# Side-chain substitutions in a minibinder against an Aeromonas autotransporter barrel

A β-barrel domain poses two chemical problems for a binder: an exposed strand edge needs backbone hydrogen-bond partners, and the adjoining sheet mixes charged, polar and aromatic side chains. The target here was the autotransporter outer membrane beta-barrel domain-containing protein of Aeromonas veronii, and the binder was a 73-residue minibinder. All structures and outcomes were computed predictions, untested in the laboratory.

Target sequence: EYKITPCSVGQILVPCLKNVRDLALAAWGRTDNDTELDVLKGSFKTTTGLISANLTGGYDVGEYLLRPKLALFYSHNKSDAFNYTGSLPYANQIYNVTLRVNENSFEYATSEASGDISRIFTTTDGVQIIPALRLGVRYDIERPNDGQILNENLTMESTTPWSGSARIALAVAPQRHQRFEVITGYYSIGRQDLDLWDIRFNAAVNF

Starting binder: EKYYALIQVIFTGGSGEPPEVTFQAITVSPAEEEEDEDEDDEDDDELNELMEEQDELNEALIRLRMAQPFPRR

In the starting model, binder strand residues Y3 to S15 paired with the target strand running from D195 to F207. A binder helix faced target arginines and aromatics, and the final loop reached target F44 and F82. Each trial modified the current lead, initially this design.

## Trial 1: E53H

E53H scored level with the starting design and was not kept. The helix glutamate had grazed target P6, whereas histidine rested against target Y2, an exchange of apparently little consequence.

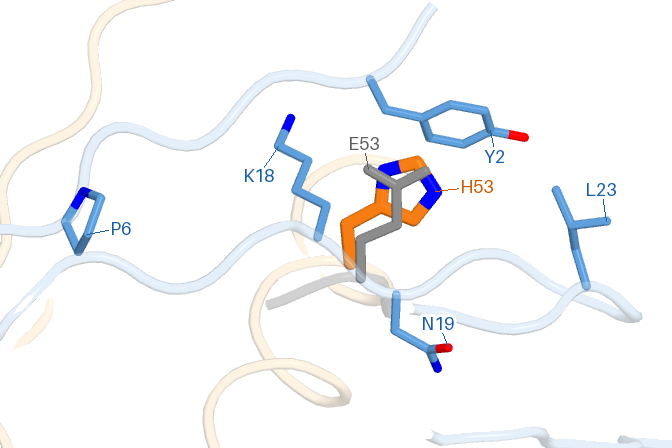
E53H near target Y2 and P6, with the old side chain gray, the new one orange and target residues blue. The close-ups each come from a single predicted structure, whose polar contacts are dashed; the discussion ignores those that don't recur across predictions.

## Trial 2: L64Q

L64Q scored above the starting design and became the current lead. Late in the helix, leucine had packed against target T48 and F73. Glutamine touched T48 and L50 and hydrogen-bonded to target S75 and N77. Its amide probably satisfied polar groups with which leucine could not pair.

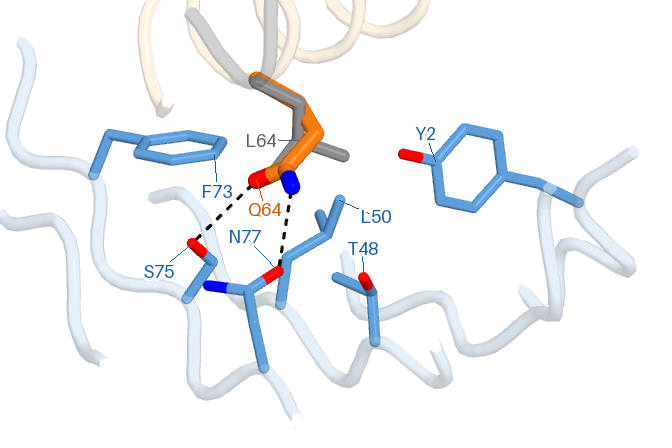
L64Q with target T48, L50, F73, S75 and N77.

## Trial 3: E56D

The score held steady with E56D, which was set aside. Shortening this helix side chain preserved packing on target L23 and N54 and a salt bridge to target K69, while a bridge to target R21 replaced the hydrogen bond to N54.

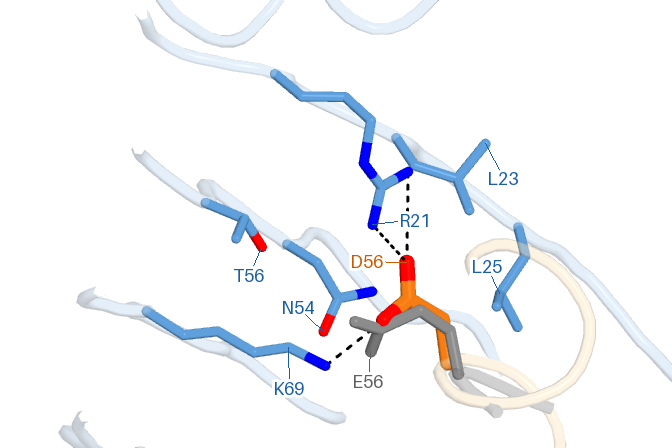
E56D with target R21, L23, N54 and K69.

## Trial 4: A5V, D44F and E59D

Together, A5V, D44F and E59D scored on a par with the current lead, which stayed. On the strand, V5 reproduced alanine's contacts with target V205 and F207. In the helix, F44 gave up a salt bridge to target R176 and made only glancing contacts. D59 kept bridges to target R167 and R200, added R134 and escaped the like charge of target E112. Gains and losses may have cancelled.

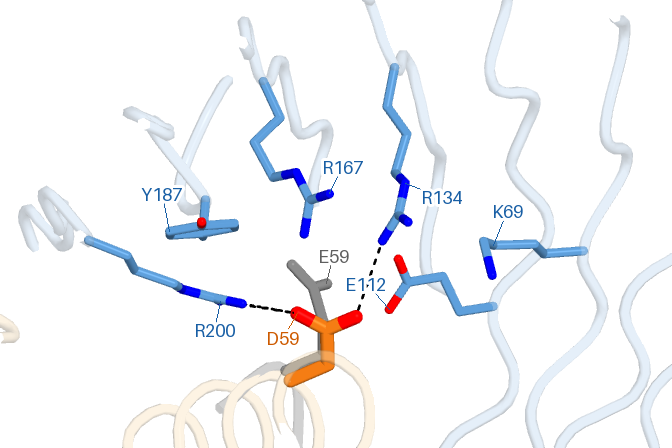
E59D with target E112, R134, R167 and R200.

## Trial 5: E59D, Q64K and R73M

The combination of E59D, Q64K and R73M scored below the current lead and was dropped. Binder D59 bridged target K69, R134, R167 and R200, and terminal M73 packed on target E36, which arginine had only brushed. K64 retained target T48 but lost L50 and the hydrogen bonds to S75 and N77. That loss was a plausible cause, although it was not isolated.

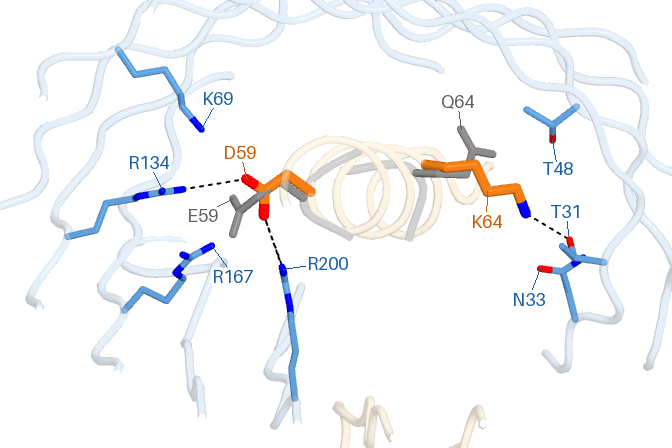
E59D and Q64K with target T48, K69, R134, R167 and R200.

## Trial 6: Y4I, E56L and Q64F

With Y4I, E56L and Q64F, the design scored far below the current lead and was discarded. It could not be placed reliably on the target, so its contacts were unknown. Binder Y4 had packed on target N206 from the strand, E56 had bonded to target N54 and K69, and Q64 to target S75 and N77. All the replacements removed polar groups, but none could be blamed individually.

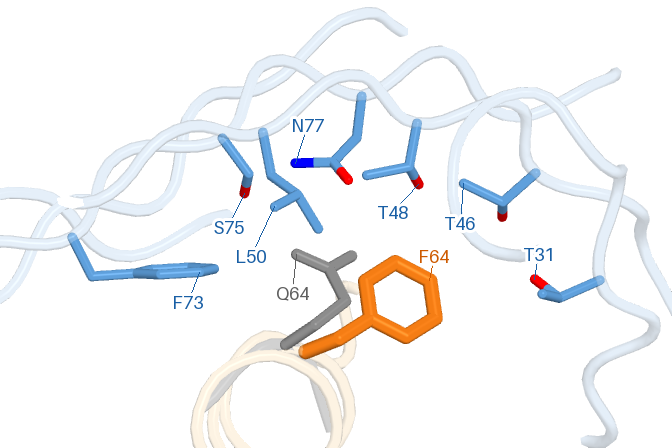
Q64F with target T48, L50, F73, S75 and N77.

## Trial 7: R63I

R63I left the score essentially unchanged and was not retained. The helix arginine had bridged target E112 while lying near the like-charged target K69. Isoleucine removed both interactions, kept packing on target F73 and touched target R138. The salt bridge thus appeared dispensable.

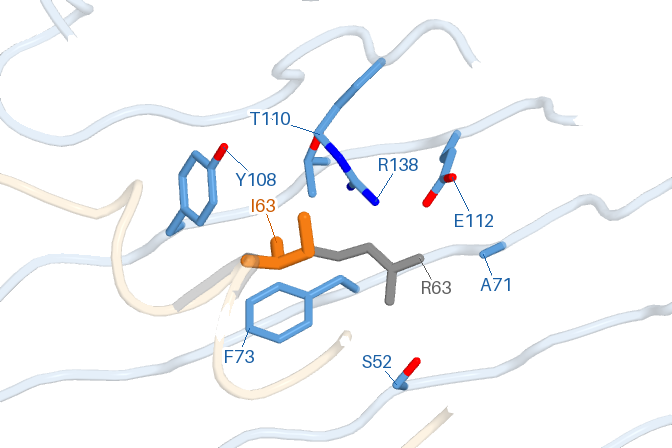
R63I with target F73, E112 and R138.

## Trial 8: D40E, E52K and Q64N

The helix substitutions D40E, E52K and Q64N scored below the current lead and were rejected. Binder E40 lost a backbone hydrogen bond with target R176, and K52 lost the salt bridge to target R21 without finding a steady partner. N64 still bonded to target S75 and N77 but packed on F73 instead of T48 and L50. Keeping those hydrogen bonds was therefore insufficient in this combination.

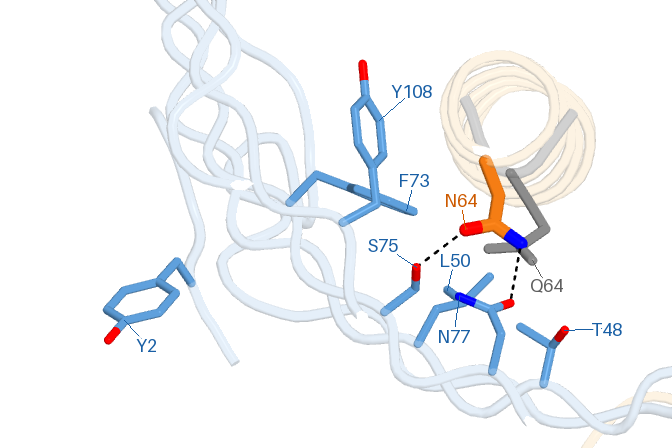
Q64N with target T48, L50, F73, S75 and N77.

## Trial 9: G13F

Scoring above the current lead, G13F took its place. The strand glycine had met target W197 through backbone hydrogen bonds. Phenylalanine preserved the pairing and laid its ring against the tryptophan, while binder P19 lost contact with it. Aromatic packing beside the paired backbone was a likely source of the gain.

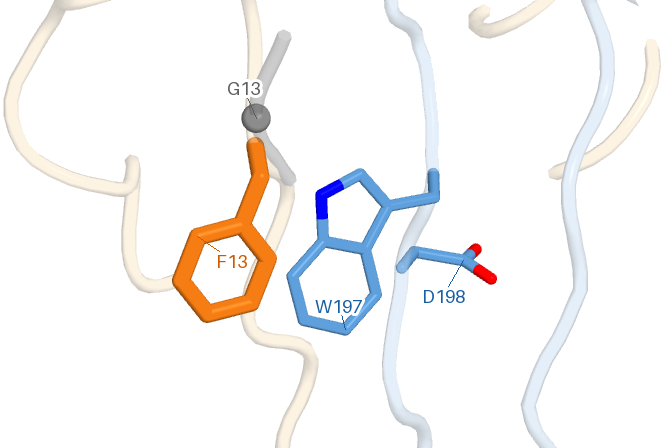
G13F with target W197 and D198.

## Trial 10: F13L

F13L scored far below the current lead, so phenylalanine stayed. Leucine also paired with and packed on target W197, and elsewhere binder M66 lost target L196. These contacts did not explain so large a fall, although a flat ring may have suited the tryptophan better than a branched chain.

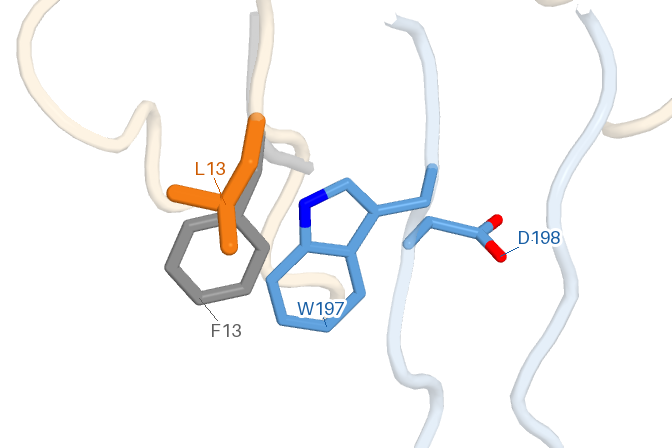
F13L with target W197 and D198.

## Trial 11: R63D

The charge reversal R63D scored about the same as the current lead and was not adopted. Arginine had been attracted to target E112 and repelled by target R138; aspartate inverted both relationships and still touched target F73. Flanking opposite charges may explain why positive, negative and nonpolar residues fared alike here.

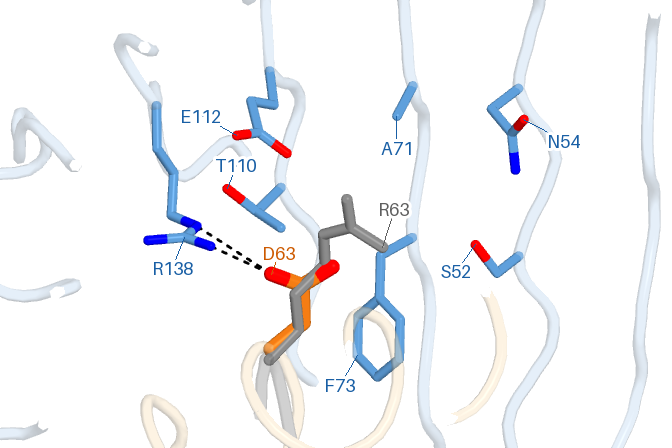
R63D with target F73, E112 and R138.

## Trial 12: M66Y

M66Y scored below the current lead and was abandoned. Near the helix end, tyrosine kept methionine's packing on target Y108, R191, L194 and L196, added R138 and hydrogen-bonded to the backbone of target Y187. However, binder D41 and D44 lost interactions with target R176. The rigid ring may have shifted the helix; the local contacts alone did not explain the decline.

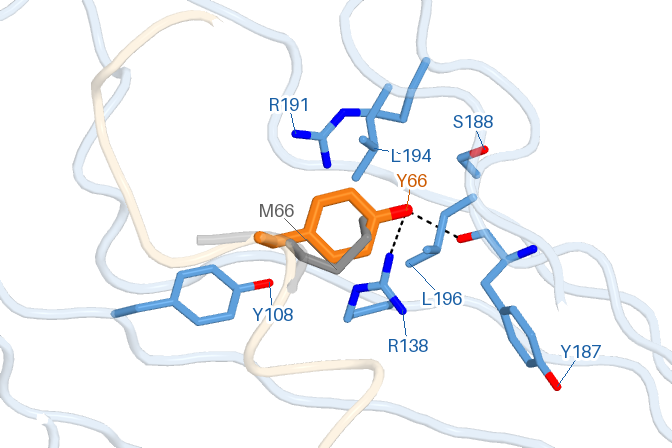
M66Y with target Y108, R138, Y187, L194 and L196.

## Trial 13: E49I

E49I scored neither above nor below the current lead, which remained in place. The helix glutamate had packed on and bridged target R21, whereas isoleucine scarcely reached it. This ion pair seemed to contribute little.

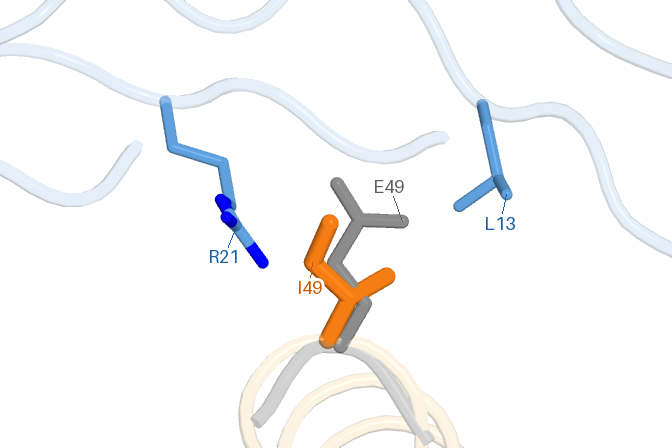
E49I with target L13 and R21.

## Trial 14: A5L, F11I and G14I

The strand substitutions A5L, F11I and G14I scored above the current lead and were all carried forward. Binder L5 added packing on target V205 to its existing contact with F207. I11 stayed paired with target I199 but lost packing on target F201, which binder V9 took up. Glycine 14 had only skimmed target D195, whereas I14 packed on target L194 and L196, and binder S15 paired with D195. Broader nonpolar coverage probably helped, though individual contributions were unresolved.

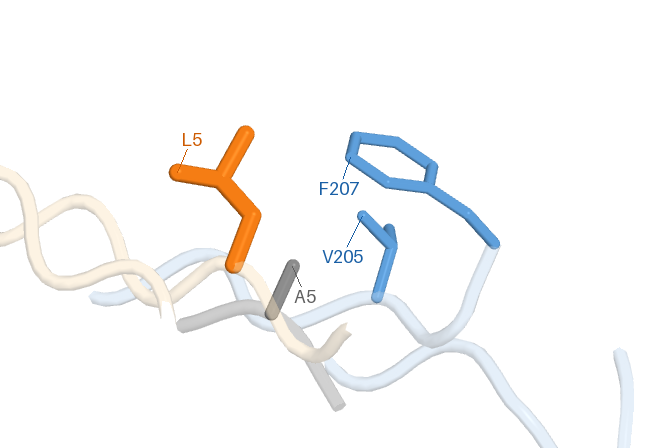
A5L with target V205 and F207.

## Trial 15: L6F, E56Q and F70Y

A design bearing L6F, E56Q and F70Y scored above the current lead and replaced it. On the strand, F6 packed on target N202 rather than A204. In the helix, Q56 exchanged target L23 and the K69 salt bridge for packing on target N54. In the loop, Y70 kept target T35, F44, F82 and V101, lost L150 and hydrogen-bonded to target N104. The added hydroxyl may have helped, but the substitutions were not tested separately.

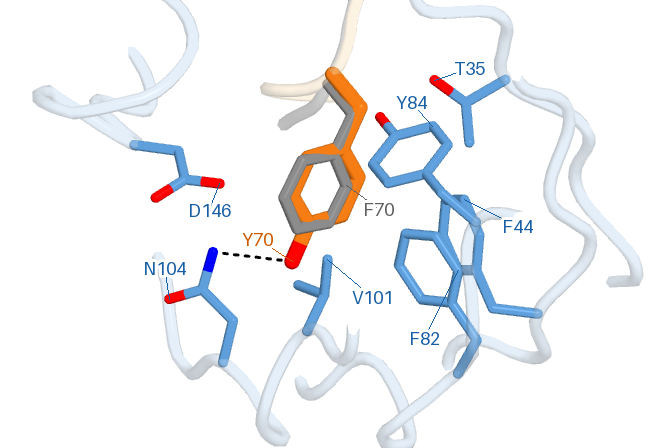
F70Y with target T35, F44, F82, V101 and N104.

## The final design

The best design carried A5L, L6F, F11I, G13F, G14I, E56Q, L64Q and F70Y. It scored far above the starting binder, and its interface was predicted with confidence.

Final binder: EKYYLFIQVIITFISGEPPEVTFQAITVSPAEEEEDEDEDDEDDDELNELMEEQDQLNEALIRQRMAQPYPRR

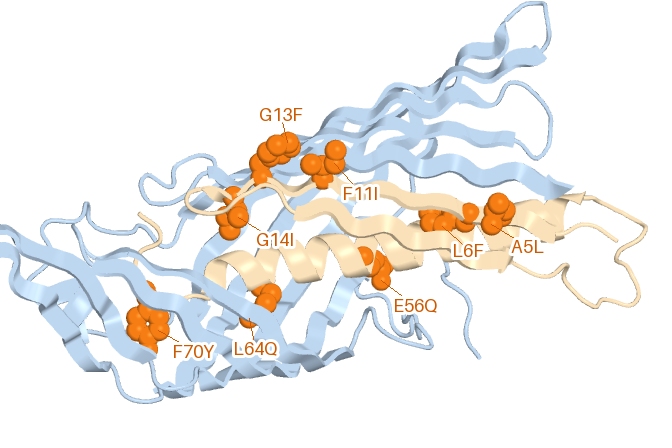
The final complex, with the target pale blue, the binder pale orange and substituted side chains as orange spheres.

## What the predictions favored

The modelled interface rested on backbone pairing between the odd-numbered binder residues from 3 to 15 and the target edge from F207 to D195. The clearest side-chain preferences, each seen in a single substitution, were phenylalanine at binder position 13 against target W197 and glutamine at 64 beside target S75 and N77. Nonpolar residues at 5 and 14 and tyrosine at 70 were favored only within combinations.

Binder D55 and E59 supplied negative charge to the target's R134, R167 and R200 cluster, although their necessity was never tested. Binder positions 49, 53 and 63 tolerated the changes tried, and 56 could do without its charge. The predictions disfavored leucine at 13 and tyrosine in place of methionine at 66. They also argued for keeping Q64, since every design that replaced it scored lower, albeit always alongside other substitutions.